User: What surface does this nanobody cover on its target, orotidine 5'-phosphate decarboxylase from Actinobacillus pleuropneumoniae serotype 5b?

Target: MDNKIIVALDYETEYEALSFVDQVDPSLCRVKVGKEMFTTLGTNFVKQLHERKFDVFLDLKYHDIPNTVARAVRSAADLGVWMVDLHASGGLTMMEEAKKILEPYGKDAPLLIAVTVLTSMEDLDLLQIGINASPMEQVIRLAHLAQRAGLDGVVCSPQEVEVLRTHCGKDFKLVTPGIRPEGSDVGDQRRIMTPKQAIETGSDYLVIGRPITQAQDPLSVLKSINASIR

Starting binder: EVQLVESGGGVVQPGGSLRLSCAASGFTIELGWMSWVRQAPGKGPEWVSSIIGRSGIELYADSVKGRFTISRDNSKNTLYLQMNSLRPEDTALYYCARDGRRRGYGRIDVSSQGTLVTVSS

Structure prediction before any mutation:
């Protein structure tokens, strides 16, 4: 059974991060390493996670000229990571070259995922960089571009899952952060996307941070989430 | 056809050494995640060591760190495990495997049949 939960690691020290992963079961989740942790801890941290049997999503969001991104993607593949990402806004050529450089790896290649519009960006932010489109319009445009380039999927918010599943078909991977485990937030009648709802709507992988990493019993929380999405 | 064939097992006294080999055909070991796995009598599989991609990063289980060395010869498409300072608890069937990254950790894609290593006085 494919493991759908990706735990976002967000710690200041190697000791804290490894203490957390030692509390959880690598058969119940994969882990994500972002810019801060990778900048601080480097490839040795990825090695430590691999020795503990965790698959790693190396979330560095490469964005540069095509050859530079392709070579960075190859370097990630040579680290043995499971998933790596780049910015779709780097354009079709950049994404095509990144996909092409992975061809010799065949089924050993990491999943290559594009980030479309960062969740922090709104209409005005896009306009300030010359994009006269809503976030959703730009998300759809960039997702199609990533798909045309042959990428494995995109990162998308919970609100984007249904639309992107419709536009991109059943095989394109949707990696969804911002998911909350069961339970109510402020405003119980507000739309909240639980892990189960996200999977049913079309997400392939769920990125979950603090609800797991700050839980009193992270393993128990992971077991509960996995049971809910079976 | 993808195939892994191991060799080099045998009987050795405690403190001794053995070198296992694993020849691969049908794929390129340099680009993959290659592992040694062992299974002691009456126990489940235990991961021993891996070597990863072109980087050649070597991973070891705590039980073998400092005693075992994984290596490969890419020109011969062959994986090795040098086992030093052997202990009776290292007695097991040893096999090599290719780890399928897209299927997640622990999903062995291809494995050899195994070679028996017995450490006894």
């Amino acid at each position: 059974m494919d493991n759908k939960i990706i735990v976002a690691l967000d710690y200041e020290t190697e000791y804290e991060a490894l203490s957390f992963v030692d509390q959880v079961d690598p058969s119940l989740c994969r882990v994500k390493v972002g810019k801060e942790m990778f900048t601080t801890l480097g490839t040795n941290f990825v090695k430590q996670l691999h020795e503990r049997k965790f698959d790693v999503f190396l979330d560095l969001k490469y964005h540069d000229i095509p050859n530079t991104v392709a070579r960075a993607v190859r370097s990630a593949a040579d680290l043995g990571v499971w998933m790596v990402d780049l910015h779709a806004s780097g354009g079709l050529t950049m994404m095509e070259e990144a996909k092409k450089i992975l061809e010799p790896y065949g089924k050993d290649a990491p999943l290559l995922i594009a980030v479309t519009v960062l969740t922090s960006m709104e209409d005005l932010d896009l306009l300030q960089i010359g994009i006269n489109a809503s976030p959703m319009e730009q998300v759809i445009r960039l997702a199609h571009l990533a798909q045309r380039a042959g990428l494995d999927g995109v990162v998308c918010s919970p609100q984007e899952v249904e639309v992107l599943r419709t536009h991109c078909g059943k095989d394109f991977k949707l990696v969804t952060p911002g998911i909350r485990p069961e339970g109510s937030d402020v405003g119980d009648q507000r739309r909240i996307m639980t892990p189960k709802q996200a999977i049913e709507t079309g997400s392939d992988y769920l990125v979950i941070g603090r609800p797991i990493t700050q839980a009193q019993d992270p393993l128990s929380v992971l077991k509960s989430i996995n049971a809910s999405i079976r | 056809e993808v195939q892994l064939v191991e060799s080099g097992g045998g009987v050795v006294q405690p403190g001794g050494s053995l070198r296992l080999s694993c020849a691969a055909s049908g794929f390129t070991i340099e680009l993959g995640w290659m592992s040694w796995v062992r299974q002691a009598p009456g126990k489940g599989p235990e991961w021993v060591s891996s070597i990863i991609g072109r980087s050649g990063i070597e991973l070891y289980a705590d039980s073998v760190k400092g005693r075992f060395t994984i290596s490969r010869d890419n020109s011969k498409n062959t994986l090795y495990l040098q086992m030093n300072s052997l202990r009776p608890e290292d007695t097991a069937l040893y096999y090599c495997a290719r780890d399928g990254r897209r299927r997640g950790y622990g999903r062995i894609d291809v494995s050899s049949q195994g070679t028996l290593v017995t450490v006894s006085s």

Model: It covers a patch made mostly of helices and loops, rich in charged side chains. All structures and outcomes here are computed, not measured. Numbering is sequential along each chain, with no antibody scheme. Each round is compared with the baseline, the best design so far.

User: Does the variant with asparagine in place of Gly100 show enhanced affinity?

Model: No, predicted affinity is comparable, so the baseline stays. This CDR3 glycine has no steady contact, and asparagine only grazes target Lys107.

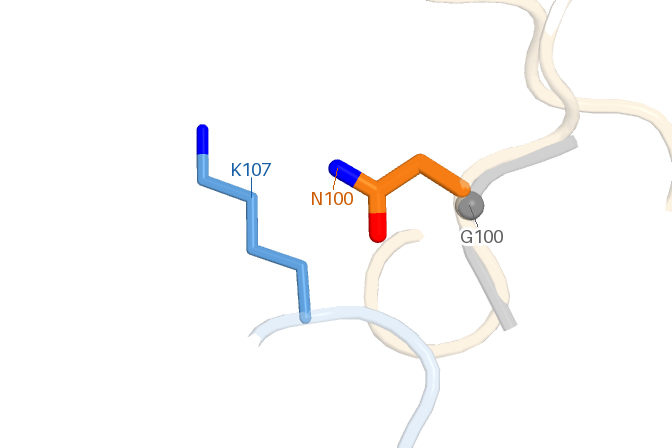
Asparagine in place of Gly100 near target Lys107, with the old residue gray, the new orange and the target's blue. Each close-up shows one of several predicted models, with close polar atoms joined by dashes; a bond that most other predictions lack is treated as absent in the text.

User: Would leucine in place of Arg103 and isoleucine in place of Tyr105 change binding?

Model: Essentially no, by prediction, and neither is kept. Leu103 rests against target Glu51 and Lys53, where arginine only brushes target Arg30. But Ile105 loses the tyrosine's packing on target Lys53 and its backbone hydrogen bond to target Asp55, so gains and losses may cancel.

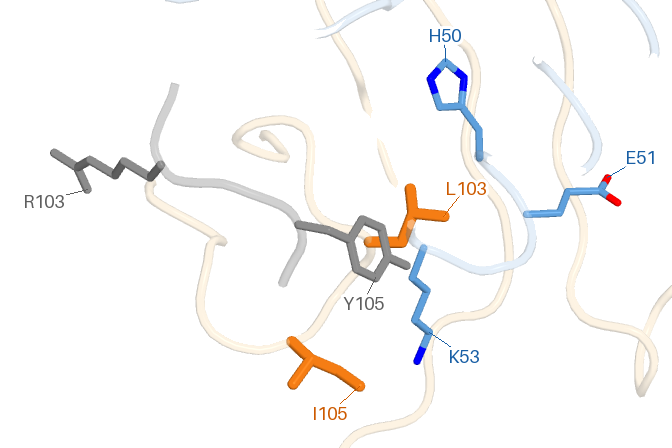
Leucine in place of Arg103 and isoleucine in place of Tyr105, with target His50, Glu51 and Lys53 and the old binder overlaid on the new pose.

User: Does asparagine in place of Gly100, with isoleucine in place of Tyr105, sacrifice binding strength?

Model: No, predicted strength improves, and this becomes the baseline. Ile105 now keeps the backbone bond and nestles against target His50, Lys53 and Asp55. Asn100 grazes target Lys107, while binder Arg101 and Arg102 gain hydrogen bonds to the target's backbone. Neither mutation helps in its earlier setting, so the credit goes to the pair.

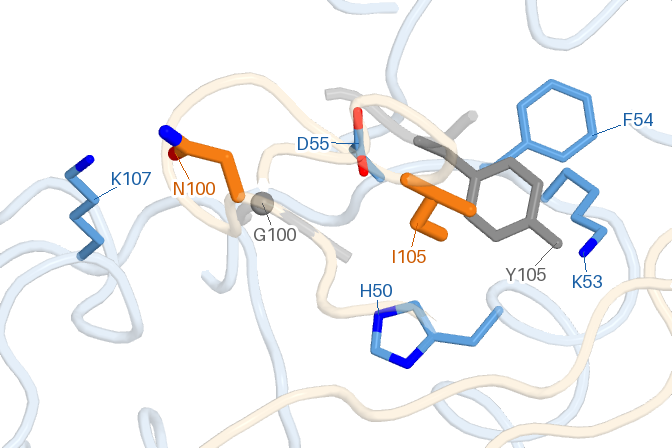
Isoleucine in place of Tyr105 and asparagine in place of Gly100, with target His50, Lys53, Asp55 and Lys107.

User: What would you expect from proline in place of Thr28 and leucine in place of Arg103?

Model: Expect roughly unchanged binding, so the baseline stands. Position 28, in CDR1, has no steady contact either way. Position 103 bonds to target Arg30 through its backbone, which leucine can do too.

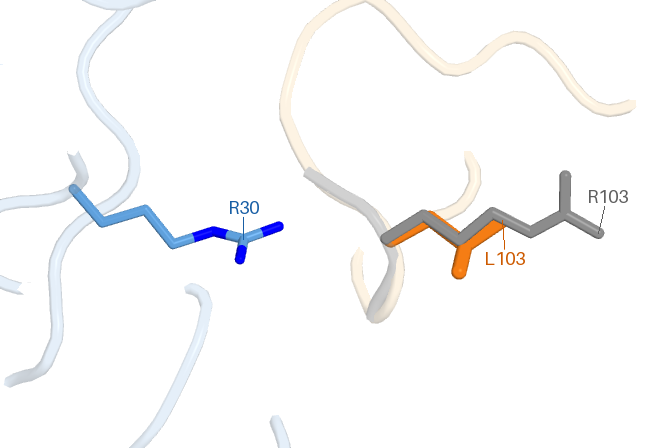
Leucine in place of Arg103, beside target Arg30.

User: Is binding better with tryptophan in place of Arg101?

Model: No, it is predicted to be far worse, and the mutation is dropped. This CDR3 arginine hydrogen-bonds to the backbone of target Ala77 and Asp108. Tryptophan keeps the second bond and lies against target Trp82, Ala109 and Pro110, but loses the first. Added bulk apparently cannot replace arginine's reach, charge and multiple hydrogen-bond donors.

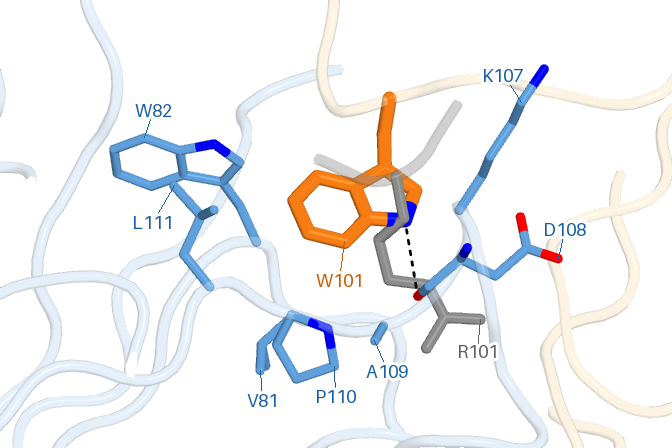
Tryptophan in place of Arg101, with target Trp82, Asp108, Ala109 and Pro110.

User: Does alanine in place of Gly32, with threonine in place of Glu58, enhance affinity?

Model: No, modelled affinity is comparable, and neither is carried forward. Both sit at the fringe before and after, position 32 skimming target Asp108 and position 58 target Lys47.

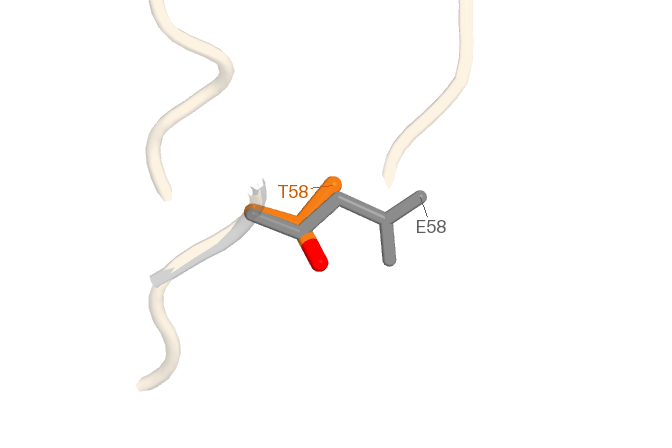
Threonine in place of Glu58, with no target residue near enough to draw.

User: Would the nanobody bind differently with leucine in place of both Trp33 and Arg102?

Model: Yes, far more weakly by prediction, so both are discarded. In the baseline, Trp33 lies against target His50 and Gly80, while Arg102 forms a salt bridge with target Asp152 and bonds to the target's backbone. Leucine offers neither a broad ring nor a charge. The variant cannot be placed reliably, so its contacts are unknown, and neither mutation can be singled out.

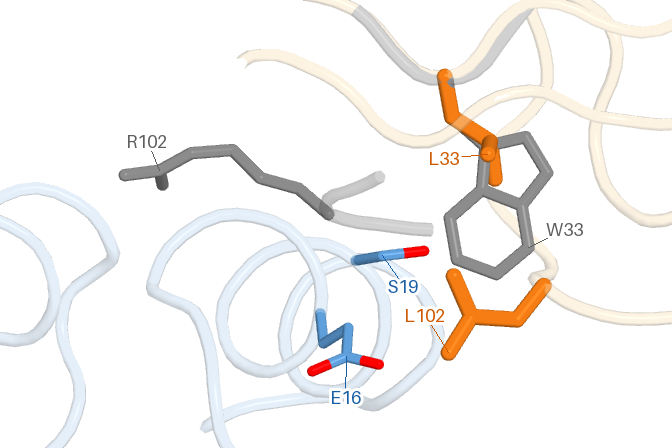
Leucine in place of Arg102 and Trp33, with target Glu16 and Ser19 and the old binder overlaid on the new pose.

User: Does proline in place of Thr28, with lysine in place of Glu58, sacrifice strength?

Model: No, predicted strength improves slightly, and both join the baseline. Pro28 makes no steady contact, and Lys58, like the glutamate, only skims target Lys47. Binder Asp109 regains a salt bridge with target Lys107, but hydrogen bonds disappear elsewhere. The contacts don't clearly explain the gain.

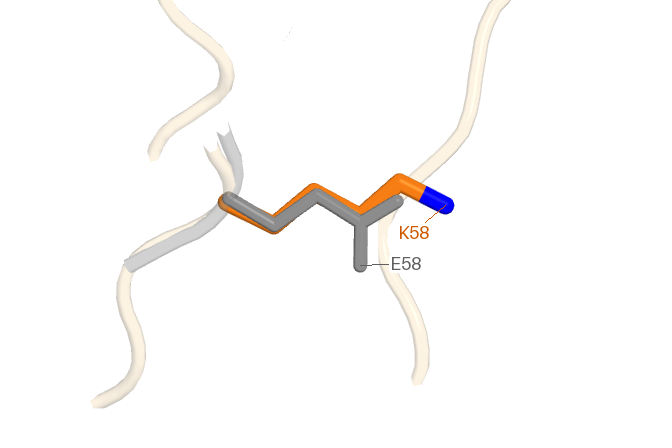
Lysine in place of Glu58, with no target residue near enough to draw.

User: What should I expect from asparagine in place of Ile52 and tyrosine in place of Asp109?

Model: Likely much weaker binding, so the baseline holds. Ile52, in CDR2, lightly contacts target His50, Leu79 and their neighbours, and framework Asp109 pairs with target Lys107. No dependable pose emerges for the variant. Losing the hydrophobic side chain, the charge pair or both could be responsible.

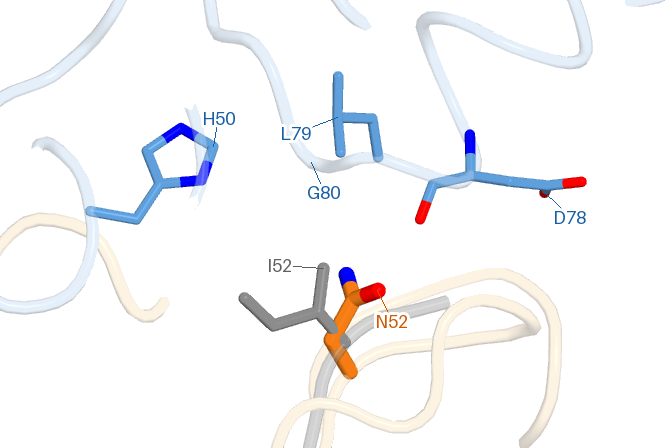
Asparagine in place of Ile52, with target His50, Asp78, Leu79 and Gly80.

User: Is binding better with isoleucine in place of Leu31 and phenylalanine in place of Arg102?

Model: No, computed binding is far worse, and neither stays. Ile31 keeps leucine's contacts with target Pro104 and Tyr105. Phe102 lies against target His50 and Lys53, giving up arginine's salt bridge to target Asp152 and bond to the backbone of target Pro110. That loss is a plausible cause, though not isolated.

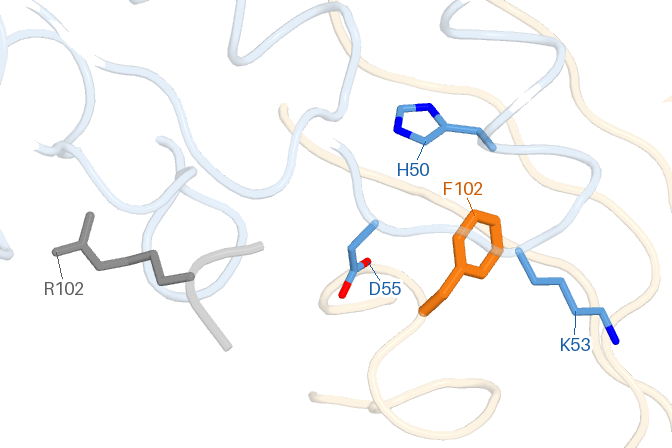
Phenylalanine in place of Arg102, with target His50, Lys53 and Asp55 and the old binder overlaid on the new pose.

User: Is affinity enhanced by isoleucine in place of Leu31 with alanine in place of Gly32?

Model: No, predicted affinity is diminished, and this CDR1 pair is dropped. Ile31 holds target Tyr105 but loses Pro104, while position 32 still only brushes target Asp108. Isoleucine branches nearer the backbone and may fit less well, though alanine could contribute.

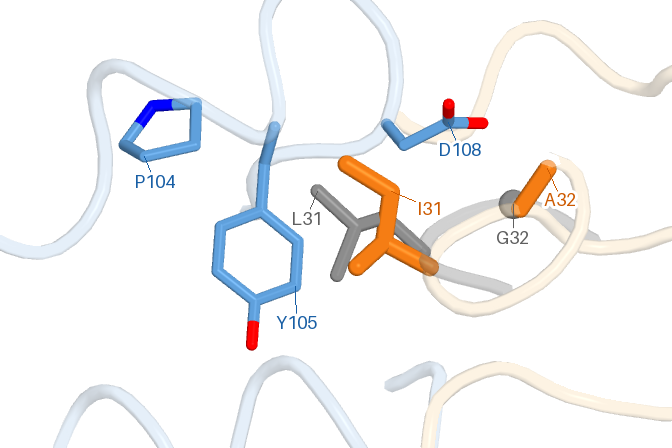
Isoleucine in place of Leu31 and alanine in place of Gly32, with target Pro104, Tyr105 and Asp108.

User: Would asparagine in place of Arg54 and tyrosine in place of Gly104 alter binding?

Model: Yes, it is modelled as far weaker, and the baseline remains. Arg54, in CDR2, rests on target Asp78, and Gly104 sits close to target Arg30, Asp55 and Trp82. The variant's placement is uncertain. Tyrosine may crowd a tight spot, and asparagine may be too short.

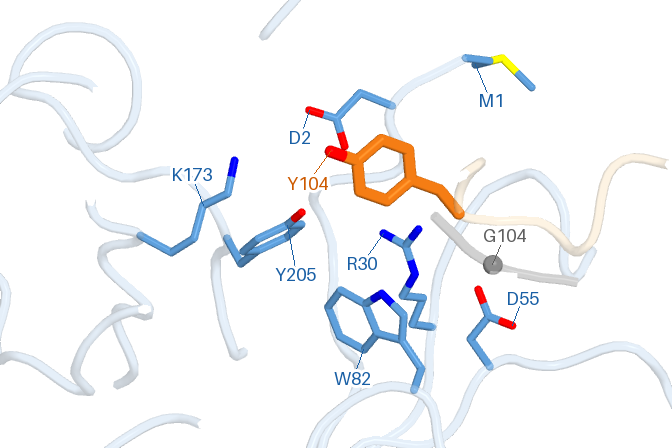
Tyrosine in place of Gly104, with target residues including Arg30, Asp55 and Trp82.

User: Does asparagine in place of Arg54, with tyrosine in place of Asn100, sacrifice strength?

Model: Yes, much predicted strength is lost, so neither is kept. Tyr100 turns a glancing contact with target Lys107 into packing and a hydrogen bond. However, Asn54 hardly reaches target Asp78, and binder Arg101 loses several contacts. Either mutation could be the cause.

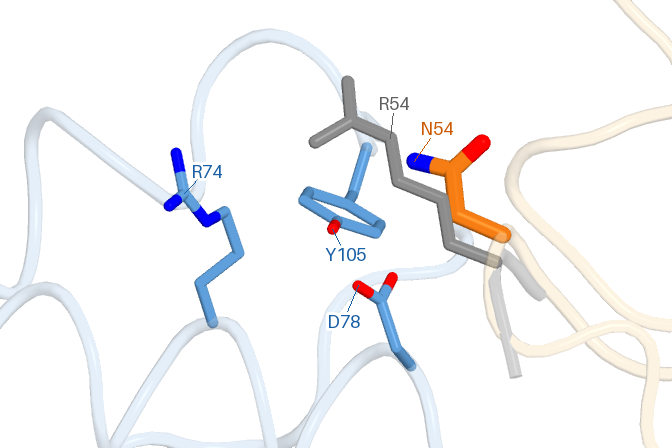
Asparagine in place of Arg54, with target Arg74, Asp78 and Tyr105.

User: What would you expect from histidine in place of Ser55?

Model: Expect stronger binding, probably, and this becomes the baseline. Histidine gives up serine's hydrogen bond to the backbone of target Asp78 and scarcely touches that residue. Its neighbour Arg54, though, gains packing on target Arg74 and hydrogen bonds to target Asp78 and Tyr105. The benefit seems indirect, perhaps from a better-seated CDR2.

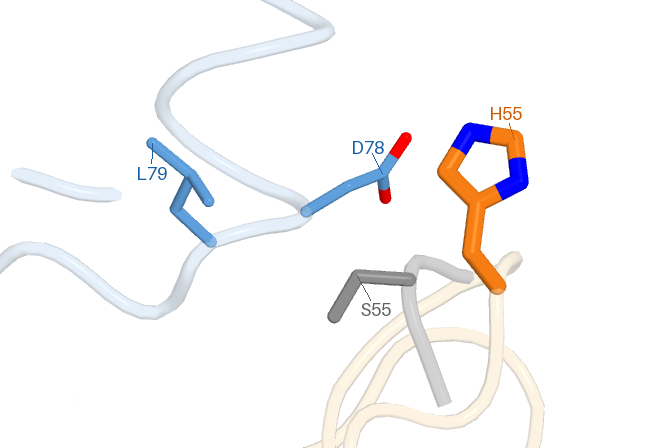
Histidine in place of Ser55, with target Asp78 and Leu79.

User: Is binding better with glutamine in place of Arg54 and leucine in place of Arg107?

Model: No, it is predicted to be far worse, and both are dropped. Gln54 still hydrogen-bonds to target Asp78 and Tyr105 but, being neutral, cannot keep the salt bridge to Asp78. Framework Leu107 loses arginine's hold on target Met1. Either loss may matter.

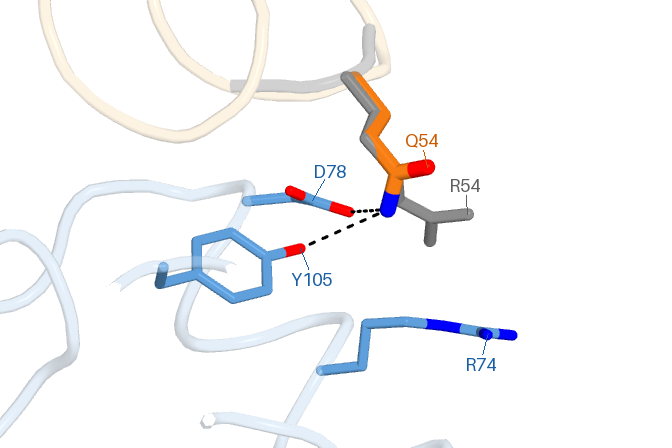
Glutamine in place of Arg54, with target Arg74, Asp78 and Tyr105.

User: Which design comes out best?

Model: The one carrying Pro28, His55, Lys58, Asn100 and Ile105. It is predicted to bind far better than the start, with a confidently modelled interface.

Final binder: EVQLVESGGGVVQPGGSLRLSCAASGFPIELGWMSWVRQAPGKGPEWVSSIIGRHGIKLYADSVKGRFTISRDNSKNTLYLQMNSLRPEDTALYYCARDNRRRGIGRIDVSSQGTLVTVSS

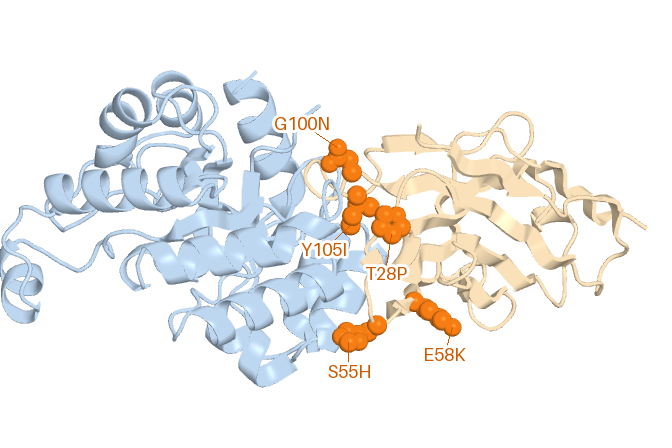
The whole final complex, target pale blue and binder pale orange, with the changed side chains as orange spheres.

User: So what does this target want from a binder?

Model: The predictions favor long, positive side chains that reach its aspartates and backbone. Binder Arg54, Arg101 and Arg102 pair with target Asp78, Asp55 and Asp152, respectively. Around them, binder Leu31, Trp33, Trp47, Leu59 and Ile105 supply hydrophobic packing, while binder Lys65 and Asp109 pair with target Glu51 and Lys107. Histidine is favored at binder position 55, as is Asn100 together with Ile105.

They disfavor neutral replacements for those three arginines, even ones that make new contacts, although only Arg101 is tested alone. With less certainty, because these mutations come in pairs, they also argue against shrinking the binder's Trp33, making Ile52 polar, enlarging Gly104, putting isoleucine in place of Leu31, or removing the charge of Arg107 or Asp109.